# Mutations in a nanobody designed against a Streptomycetaceae hydrolase

The target is a hydrolase from Streptomycetaceae.

Target sequence: MPQHAPAGPRPLLVVVHGARRTAERYRDALADFAETHGCVVLAPLFPIGVPEPDDVLCYTSLRQGDVRFDLVLLRMVEEVAARWPVRAERFYLHGYSGGGQFALRFYYLHAERLAGLSVGAPGSIARLDPYRPWPAGIADVAEKFGITPRLDAPRSVPVHVTVGARDTRPRRRPPHATRIDQAAMLRQHLLDRGATATMEVVPGIAHDGFALLPAATGFLSTLLPRA

Starting nanobody, numbered sequentially along the chain: QVQLQESGGGLVQAGGSLRLSCAASRSIDLTGSMNWYRQPPGMQRELVATILIYGITFYADSVKGRFTISRDRARNTVYLQMNSLKPEDTGVYYCNARWLNLGTNLVEHYWGQGTQVTVSS

Predicted complex (target, then binder):
């Protein structure tokens, strides 16, 4: 019986936690997914309270003071690639709630580094808007990040937006919008900018990132080969 | 469009077992995932278990270790094996399929009519 040749470098999935910093729980929940697809899962943990002690969402804008959380993530990816044969050039990214805001902003700055994007129940919606400053738009991205901002959302990065059907509390900012409304606005913005963007309202689920994980992984499985 | 038909519900004593079946009118590989939901009396429908196209499974915390979702691709059928049943597991169990509508880029969900599970103490 001929032996199968070893697979090449393994796909990499990065999963960004929400405000509750549940990185280990995400990694554990994805163990079966990782085994089935032969992928490596990286679940970074971003510290609370830097520079503000009560700022649980400091990482979601990618830059807080002198700290560049996008570069912190890229360094973690380099460390994984130094230790394991992974496809680090273009990895898959999933984020929920505040992690969804992180993932979306990371996509706007570093789309060339992604093979697919999953955004779960994002809080506020950043846009490729050259007339609004970061973190809502991209007007000053070159100044803040040293990156020439894109005005398009490339088709080479499929995007899926998930939200729970019961995630219906009106938000204060903007008032009256729900996360379902925001997911729909994000999808439309990405489509208007050229992306392959899909959306899913998941039945029976409120604001719950682990309960959204089957929908997110369902999308990612369509992009990943079987191991 | 896919048609789903559940079967296998009934009355069972606590500690007992049931196996639910969901027959699909089309290949279940086309849906991307198959799900079991339940609706307890007086409560909203809740997700119980998911199986993805490559066999990856997810379970609600309340059923982990007791319930097993599986499938038979040749029969276009998804199963839910329910062991160590509790009165809290009482409800209508629904089979659910995900379907991406390429015209709208929206995922749609299709439902069976449900099967009653009653667990007596």
């Amino acid at each position: 019986m001929p032996q199968h040749a070893p697979a090449g470098p393994r796909p990499l999935l990065v999963v960004v936690h929400g405000a509750r910093r549940t990185a280990e729980r995400y990694r554990d929940a994805l163990a079966d997914f990782a085994e089935t697809h032969g992928c490596v899962v990286l679940a970074p943990l971003f510290p609370i309270g830097v520079p503000e002690p009560d700022d649980v969402l400091c990482y979601t804008s990618l830059r807080q003071g002198d700290v560049r959380f996008d570069l912190v993530l890229l360094r973690m990816v380099e460390e994984v690639a130094a230790r394991w044969p992974v496809r680090a050039e273009r990895f898959y990214l999933h984020g929920y709630s505040g992690g969804g805001q992180f993932a979306l902003r990371f996509y706007y700055l570093h789309a060339e580094r992604l093979a697919g994007l999953s955004v779960g129940a994002p809080g506020s919606i950043a846009r490729l808007d050259p007339y609004r400053p970061w973190p809502a738009g991209i007007a000053d991205v070159a100044e803040k990040f040293g990156i020439t901002p894109r005005l398009d959302a490339p088709r080479s990065v499929p995007v899926h937006v998930t939200v729970g059907a019961r995630d219906t509390r009106p938000r204060r900012r903007p008032p009256h919008a729900t996360r379902i409304d925001q997911a729909a606005m994000l999808r439309q913005h990405l489509l208007d900018r050229g992306a392959t963007a899909t959306m899913e309202v998941v039945p029976g689920i409120a604001h719950d990132g682990f309960a959204l994980l089957p929908a997110a992984t369902g999308f990612l499985s369509t992009l990943l080969p079987r191991a | 469009q896919v048609q789903l038909q559940e079967s296998g519900g009934g009355l069972v004593q606590a500690g007992g077992s049931l196996r639910l079946s969901c027959a699909a009118s089309r290949s279940i590989d086309l849906t991307g995932s198959m799900n079991w939901y339940r609706q307890p009396p007086g409560m909203q429908r809740e997700l119980v278990a998911t199986i993805l196209i490559y066999g990856i499974t997810f379970y609600a915390d309340s059923v982990k270790g007791r319930f097993t979702i599986s499938r038979d691709r040749a029969r276009n059928t998804v199963y839910l094996q329910m062991n160590s049943l509790k009165p809290e597991d009482t409800g209508v169990y629904y089979c659910n399929a995900r379907w991406l509508n390429l015209g709208t880029n929206l995922v749609e969900h299709y439902w069976g009519q449900g099967t009653q599970v009653t667990v007596s103490s």

All structures and binding outcomes here are predictions from modeled complexes, not measurements.

## Candidate 1: p.Ile56Val and p.Asn105Ala

Following p.Ile56Val and p.Asn105Ala, the nanobody is predicted to bind about as tightly as the starting sequence, which remains the working design. In CDR2, Val56 keeps isoleucine's contacts with target helix residues Asp32, Phe33 and Thr36. In CDR3, Asn105 rests against target Thr198 and forms a backbone hydrogen bond with Met199, whereas Ala105 only grazes the surface. Binder Thr57 also loses its backbone bond to target Asp32, and binder Phe58 its contact with target Leu213.

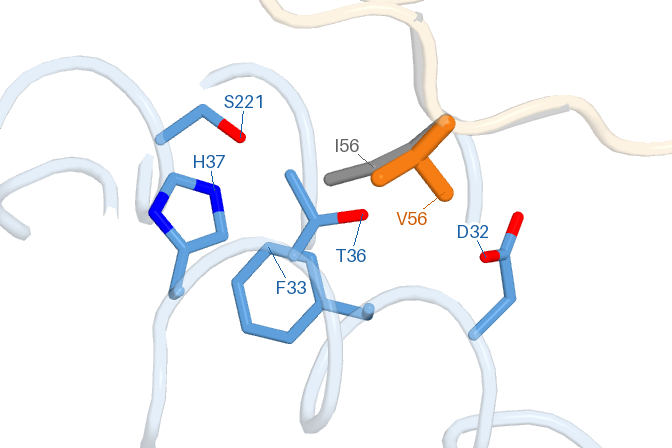
The p.Ile56Val site, with the old side chain gray, the new one orange, and target residues including Asp32, Phe33 and Thr36 blue. Here and below, any dashes link polar atoms that lie close in one sampled model; the discussion ignores those that don't recur across predictions.

## Candidate 2: p.Asn105Ala

Alone, p.Asn105Ala looks like a worse binder than the working design in the model. Binder residue 105 again gives up its backbone bond to target Met199 and its close fit against Thr198, suggesting a looser hold on this target strand. Binder Tyr54 gains contact with target Thr36, while binder Thr57 loses its bond to target Asp32.

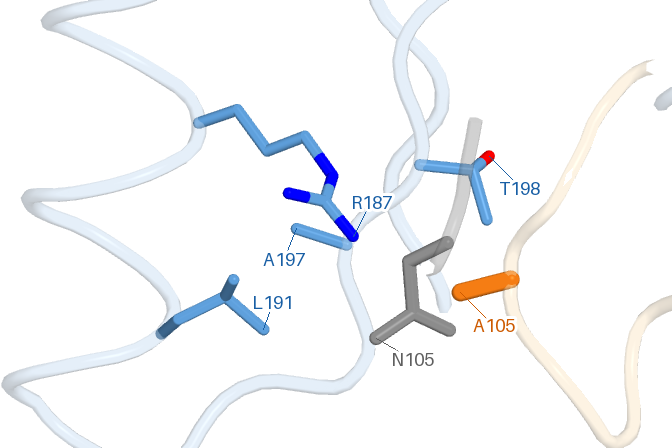
The p.Asn105Ala site with target Arg187, Leu191, Ala197 and Thr198.

## Candidate 3: p.Phe58His

Once p.Phe58His is introduced, the predicted interaction weakens. Phe58 in CDR2 lies across target Leu213, Pro214 and Thr217, a largely nonpolar helical patch. Histidine keeps the proline contact and hydrogen-bonds to Thr217 but no longer reaches Leu213, and binder Ile56 loses contact with target Asp32. The smaller, more polar ring probably covers this patch less well.

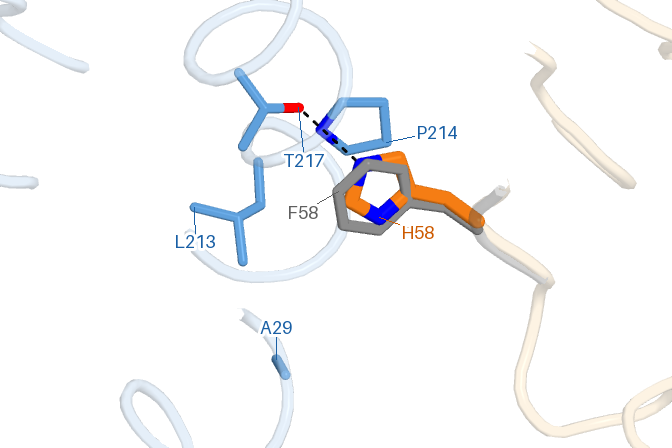
The p.Phe58His site with target Leu213, Pro214 and Thr217.

## Candidate 4: p.Tyr54Ser and p.Arg98Asn

Following p.Tyr54Ser and p.Arg98Asn, the nanobody is expected to bind far less tightly. In the working design, Tyr54 in CDR2 leans on target His37, Ser221 and Arg226, while Arg98 in CDR3 forms a salt bridge with target Glu200. The variant cannot be placed reliably on the target. Losing aromatic surface and a complementary charge could both matter, but their effects cannot be separated.

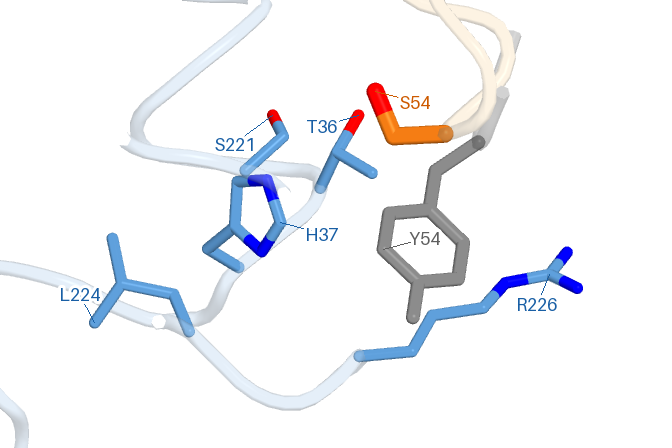
The p.Tyr54Ser mutation overlaid on the working design's pose, with target His37, Ser221 and Arg226.

## Candidate 5: p.Ile56Lys

The modeled p.Ile56Lys variant looks like a far worse binder, with no dependable binding position. Although target Asp32 offers a nearby negative charge, binder Ile56 also sits against target Phe33 and Thr36. A long, charged lysine plausibly fits poorly where a compact hydrocarbon group meets the helix.

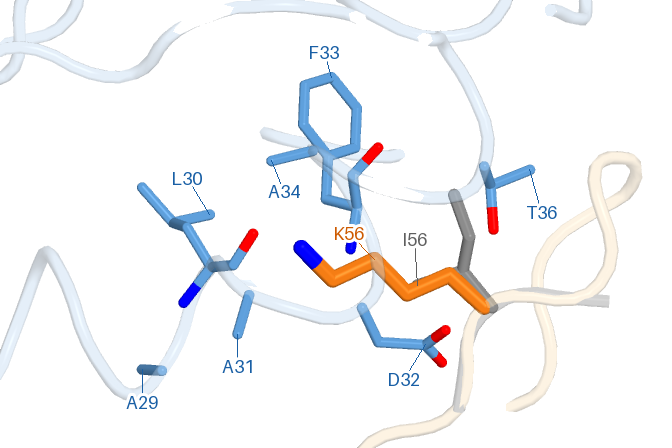
The p.Ile56Lys mutation overlaid on the working design's pose, with target Asp32, Phe33 and Thr36.

## Candidate 6: p.Phe58Tyr

With p.Phe58Tyr, the predicted interaction persists at about the same strength, and the working design keeps phenylalanine. Like histidine, tyrosine touches target Pro214 and hydrogen-bonds to Thr217 while giving up Leu213. The bond from binder Thr57 to target Asp32 also disappears. Since histidine fares worse with similar contacts, a larger, less polar ring may matter more than the hydrogen bond.

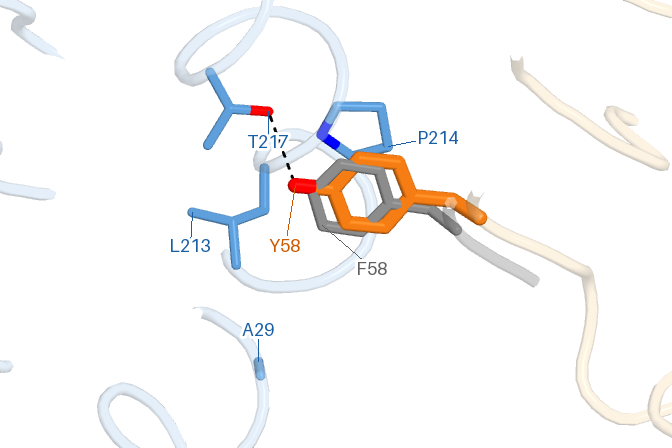
The p.Phe58Tyr site with target Leu213, Pro214 and Thr217.

## Candidate 7: p.Thr57Met and p.Val107Leu

Following p.Thr57Met and p.Val107Leu, computed binding is far weaker. Beforehand, the backbone of Thr57 in CDR2 bonds to target Asp32, while Val107 in CDR3 pairs with the backbone of target Met199 and touches Glu200. The variant's placement is too uncertain to assign contacts. Both mutations remove β-branched residues, which favor extended backbones, so either might disturb the local shape.

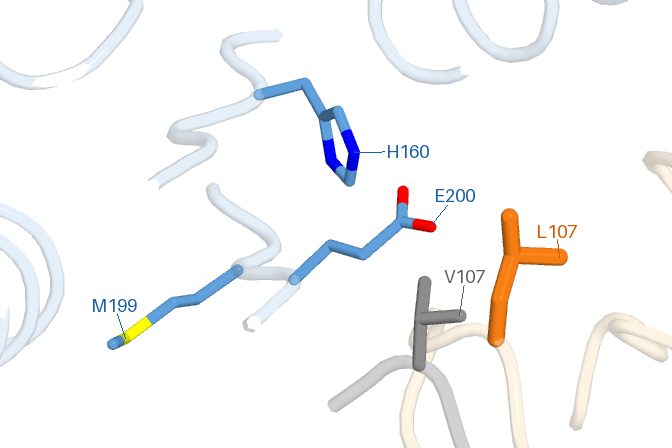
The p.Val107Leu mutation overlaid on the working design's pose, with target His160, Met199 and Glu200.

## Candidate 8: p.Thr50Leu

The p.Thr50Leu variant looks like a much poorer binder in the prediction. Thr50 in CDR2 sits directly against target Pro214, and no trustworthy arrangement emerges with leucine. There may be too little room beside the rigid proline ring for a larger side chain.

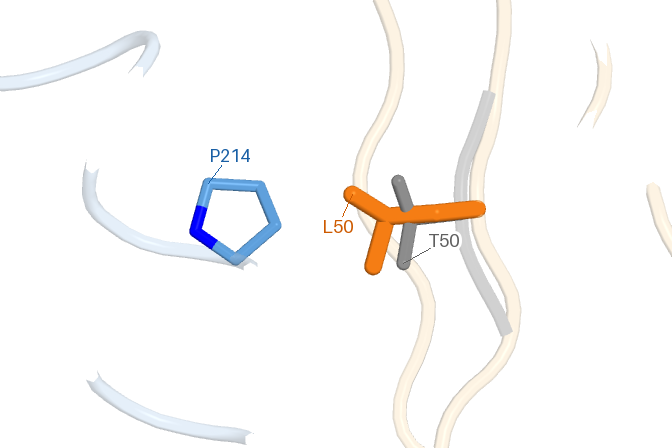
The p.Thr50Leu mutation overlaid on the working design's pose, with target Pro214.

## Candidate 9: p.Ile56Val

Once p.Ile56Val is introduced alone, the predicted interaction strengthens, and this candidate becomes the working design. Valine retains the contacts with target Asp32, Phe33 and Thr36 using one carbon fewer. Binder Thr57 loses its bond to target Asp32 and binder Phe58 leaves target Leu213, so the contacts do not explain the gain. Valine may simply fit more easily. In candidate 1, its benefit apparently offsets the cost of p.Asn105Ala.

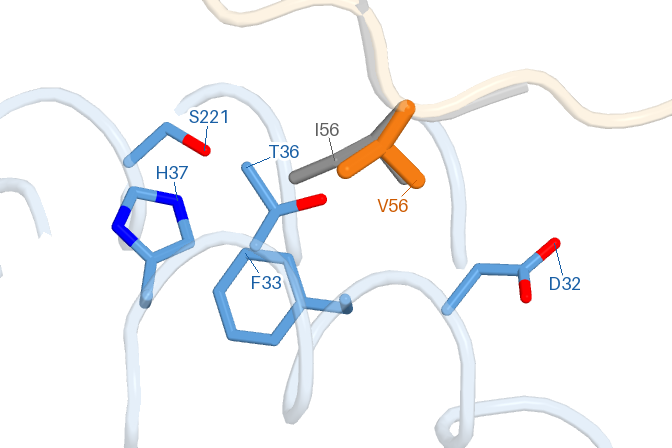
The p.Ile56Val site with target Asp32, Phe33 and Thr36.

## Candidate 10: p.Thr31Ser and p.Asn105Gly

Following p.Thr31Ser and p.Asn105Gly, the nanobody is predicted to bind more tightly, and both mutations join Val56 in the working design. Residue 31 in CDR1 has no persistent target contact before or after. Gly105 gives up asparagine's contact with target Thr198 but preserves the backbone bond to Met199. Binder Phe58 regains target Leu213, while binder Leu106 leaves target Met199 and binder His109 loses its hydrogen bond to target Glu200. Glycine's flexibility may ease pairing with the target strand, although neither mutation is tested alone.

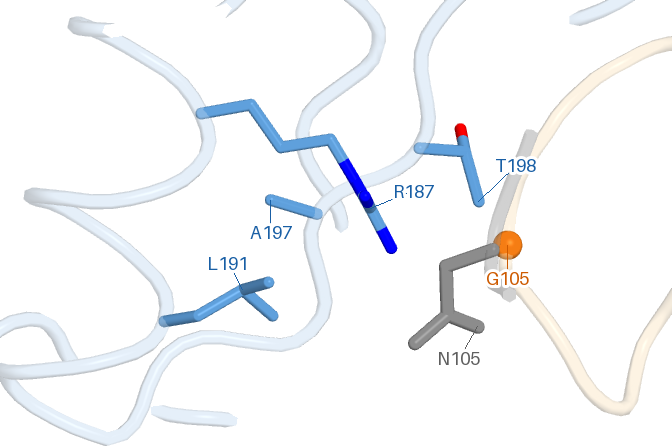
The p.Asn105Gly site with target Arg187, Leu191, Ala197 and Thr198.

## Candidate 11: p.Thr104Val

The modeled p.Thr104Val variant looks like a worse binder than the new working design. This CDR3 position bonds to target Arg187 through its backbone with either side chain. Binder Gly105 and His109 even gain hydrogen bonds, to target Arg187 and Glu200 respectively, leaving the decline unexplained by contacts. Replacing threonine's hydroxyl with a methyl group may affect the loop's hydration or shape.

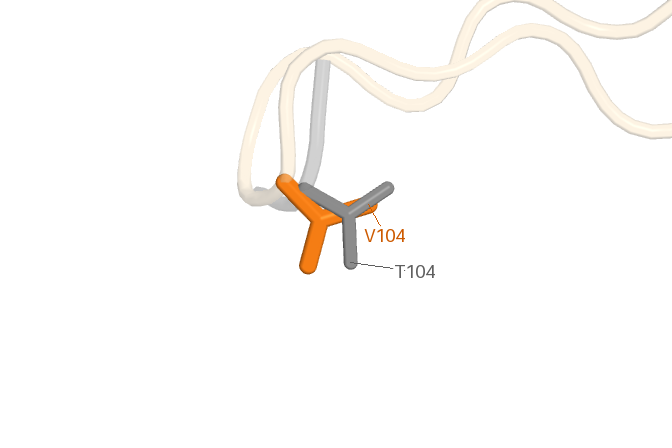
The p.Thr104Val site, with no target residue near enough to be drawn.

## Candidate 12: p.Gly32Tyr and p.Gly105Ala

Once p.Gly32Tyr and p.Gly105Ala are introduced, the predicted interaction weakens greatly. In CDR1, Tyr32 reaches target Thr222, whereas glycine makes no lasting contact. Binder Ala105 keeps the backbone bond to target Met199 this time. Elsewhere in the binder, Tyr54 gains target Ser221 and His109 bonds to target Glu200, while Phe58 loses target Leu213. These contacts do not readily explain so large a drop; replacing either glycine may restrict a useful loop conformation.

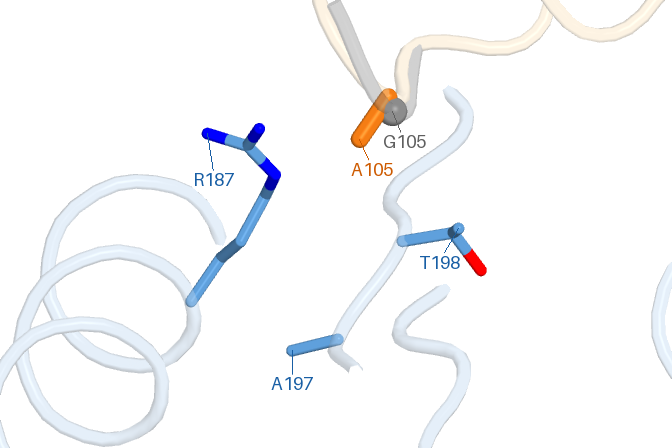
The p.Gly105Ala site with target Arg187, Ala197 and Thr198.

## Candidate 13: p.Thr104Val and p.Gly105Ala

Following p.Thr104Val and p.Gly105Ala, the nanobody is expected to bind less tightly. Both positions keep their backbone bonds, and Ala105 adds a backbone bond to target Arg187 and contact with Thr198. Binder Leu106 returns to target Met199, and binder His109 bonds to target Glu200. However, binder Phe58 loses target Leu213, and framework Asp61 loses its salt bridge with target Arg25. Gains along CDR3 may come at the expense of the fit elsewhere.

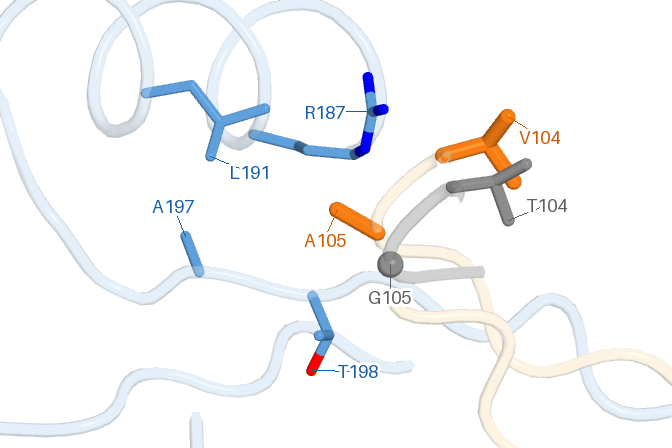
The p.Gly105Ala and p.Thr104Val sites with target Arg187, Leu191, Ala197 and Thr198.

## Candidate 14: p.Gly32Tyr and p.Thr104Val

The variant with p.Gly32Tyr and p.Thr104Val looks like a far worse binder in the model. Tyr32 again meets target Thr222, and Val104 keeps its backbone bond to target Arg187. Binder Arg98, Gly105 and His109 gain interactions with target Ala215, Arg187 and Glu200 respectively, but binder Phe58 and Asp61 suffer the same losses as in candidate 13. Because p.Thr104Val alone costs less, p.Gly32Tyr probably adds to the harm, perhaps because its bulk shifts the binder.

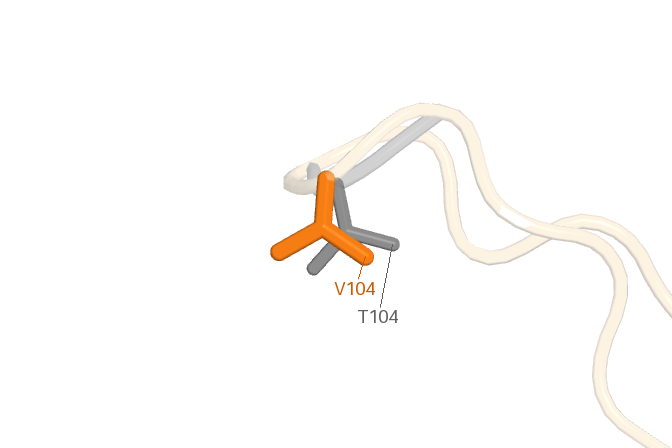
The p.Thr104Val site, with no target residue close enough to appear.

## The final design

The best design is candidate 10, carrying p.Thr31Ser, p.Ile56Val and p.Asn105Gly. It is predicted to bind far better than the starting nanobody, and its interface is modeled with confidence.

Final sequence: QVQLQESGGGLVQAGGSLRLSCAASRSIDLSGSMNWYRQPPGMQRELVATILIYGVTFYADSVKGRFTISRDRARNTVYLQMNSLKPEDTGVYYCNARWLNLGTGLVEHYWGQGTQVTVSS

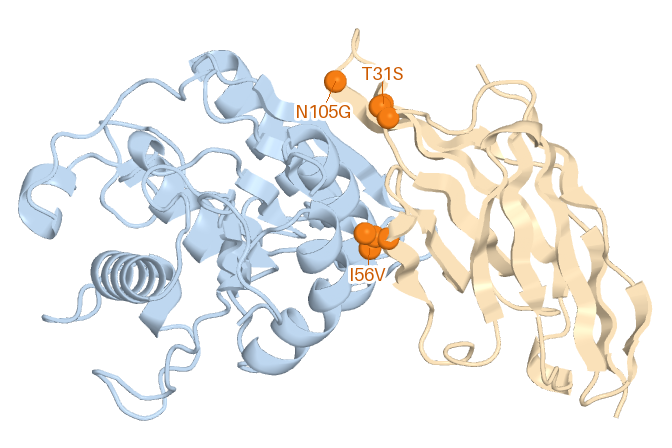
The whole final complex, with the target pale blue, the binder pale orange and side chains that differ from the start as orange spheres.

## What this target wants from a binder

Against the target helices, the predictions favor closely fitted CDR2 side chains: compact, nonpolar Val56 beside target Phe33, small Thr50 against target Pro214, and phenylalanine or tyrosine at binder position 58. Along the target strand, they favor backbone pairing of binder Gly105 and Val107 with target Met199, with polar Thr104 alongside in the loop.

The favored design also keeps aromatic Tyr54 against target His37 and positive Arg98 opposite target Glu200, although these are only tested together. Its framework contacts are untested: Tyr37 and Trp111 on target Pro203, Leu47 on target Ile205, and Gln44 and Asp61 with target Arg166 and Arg25.

In the binder, the predictions disfavor lysine at 56, leucine at 50, histidine at 58, valine at 104, alanine at 105 and probably tyrosine at 32, as well as methionine at 57 combined with leucine at 107. Added contacts alone do not ensure better predicted binding, and the favored mutations all make side chains smaller while preserving the main helix contacts and the strand pairing.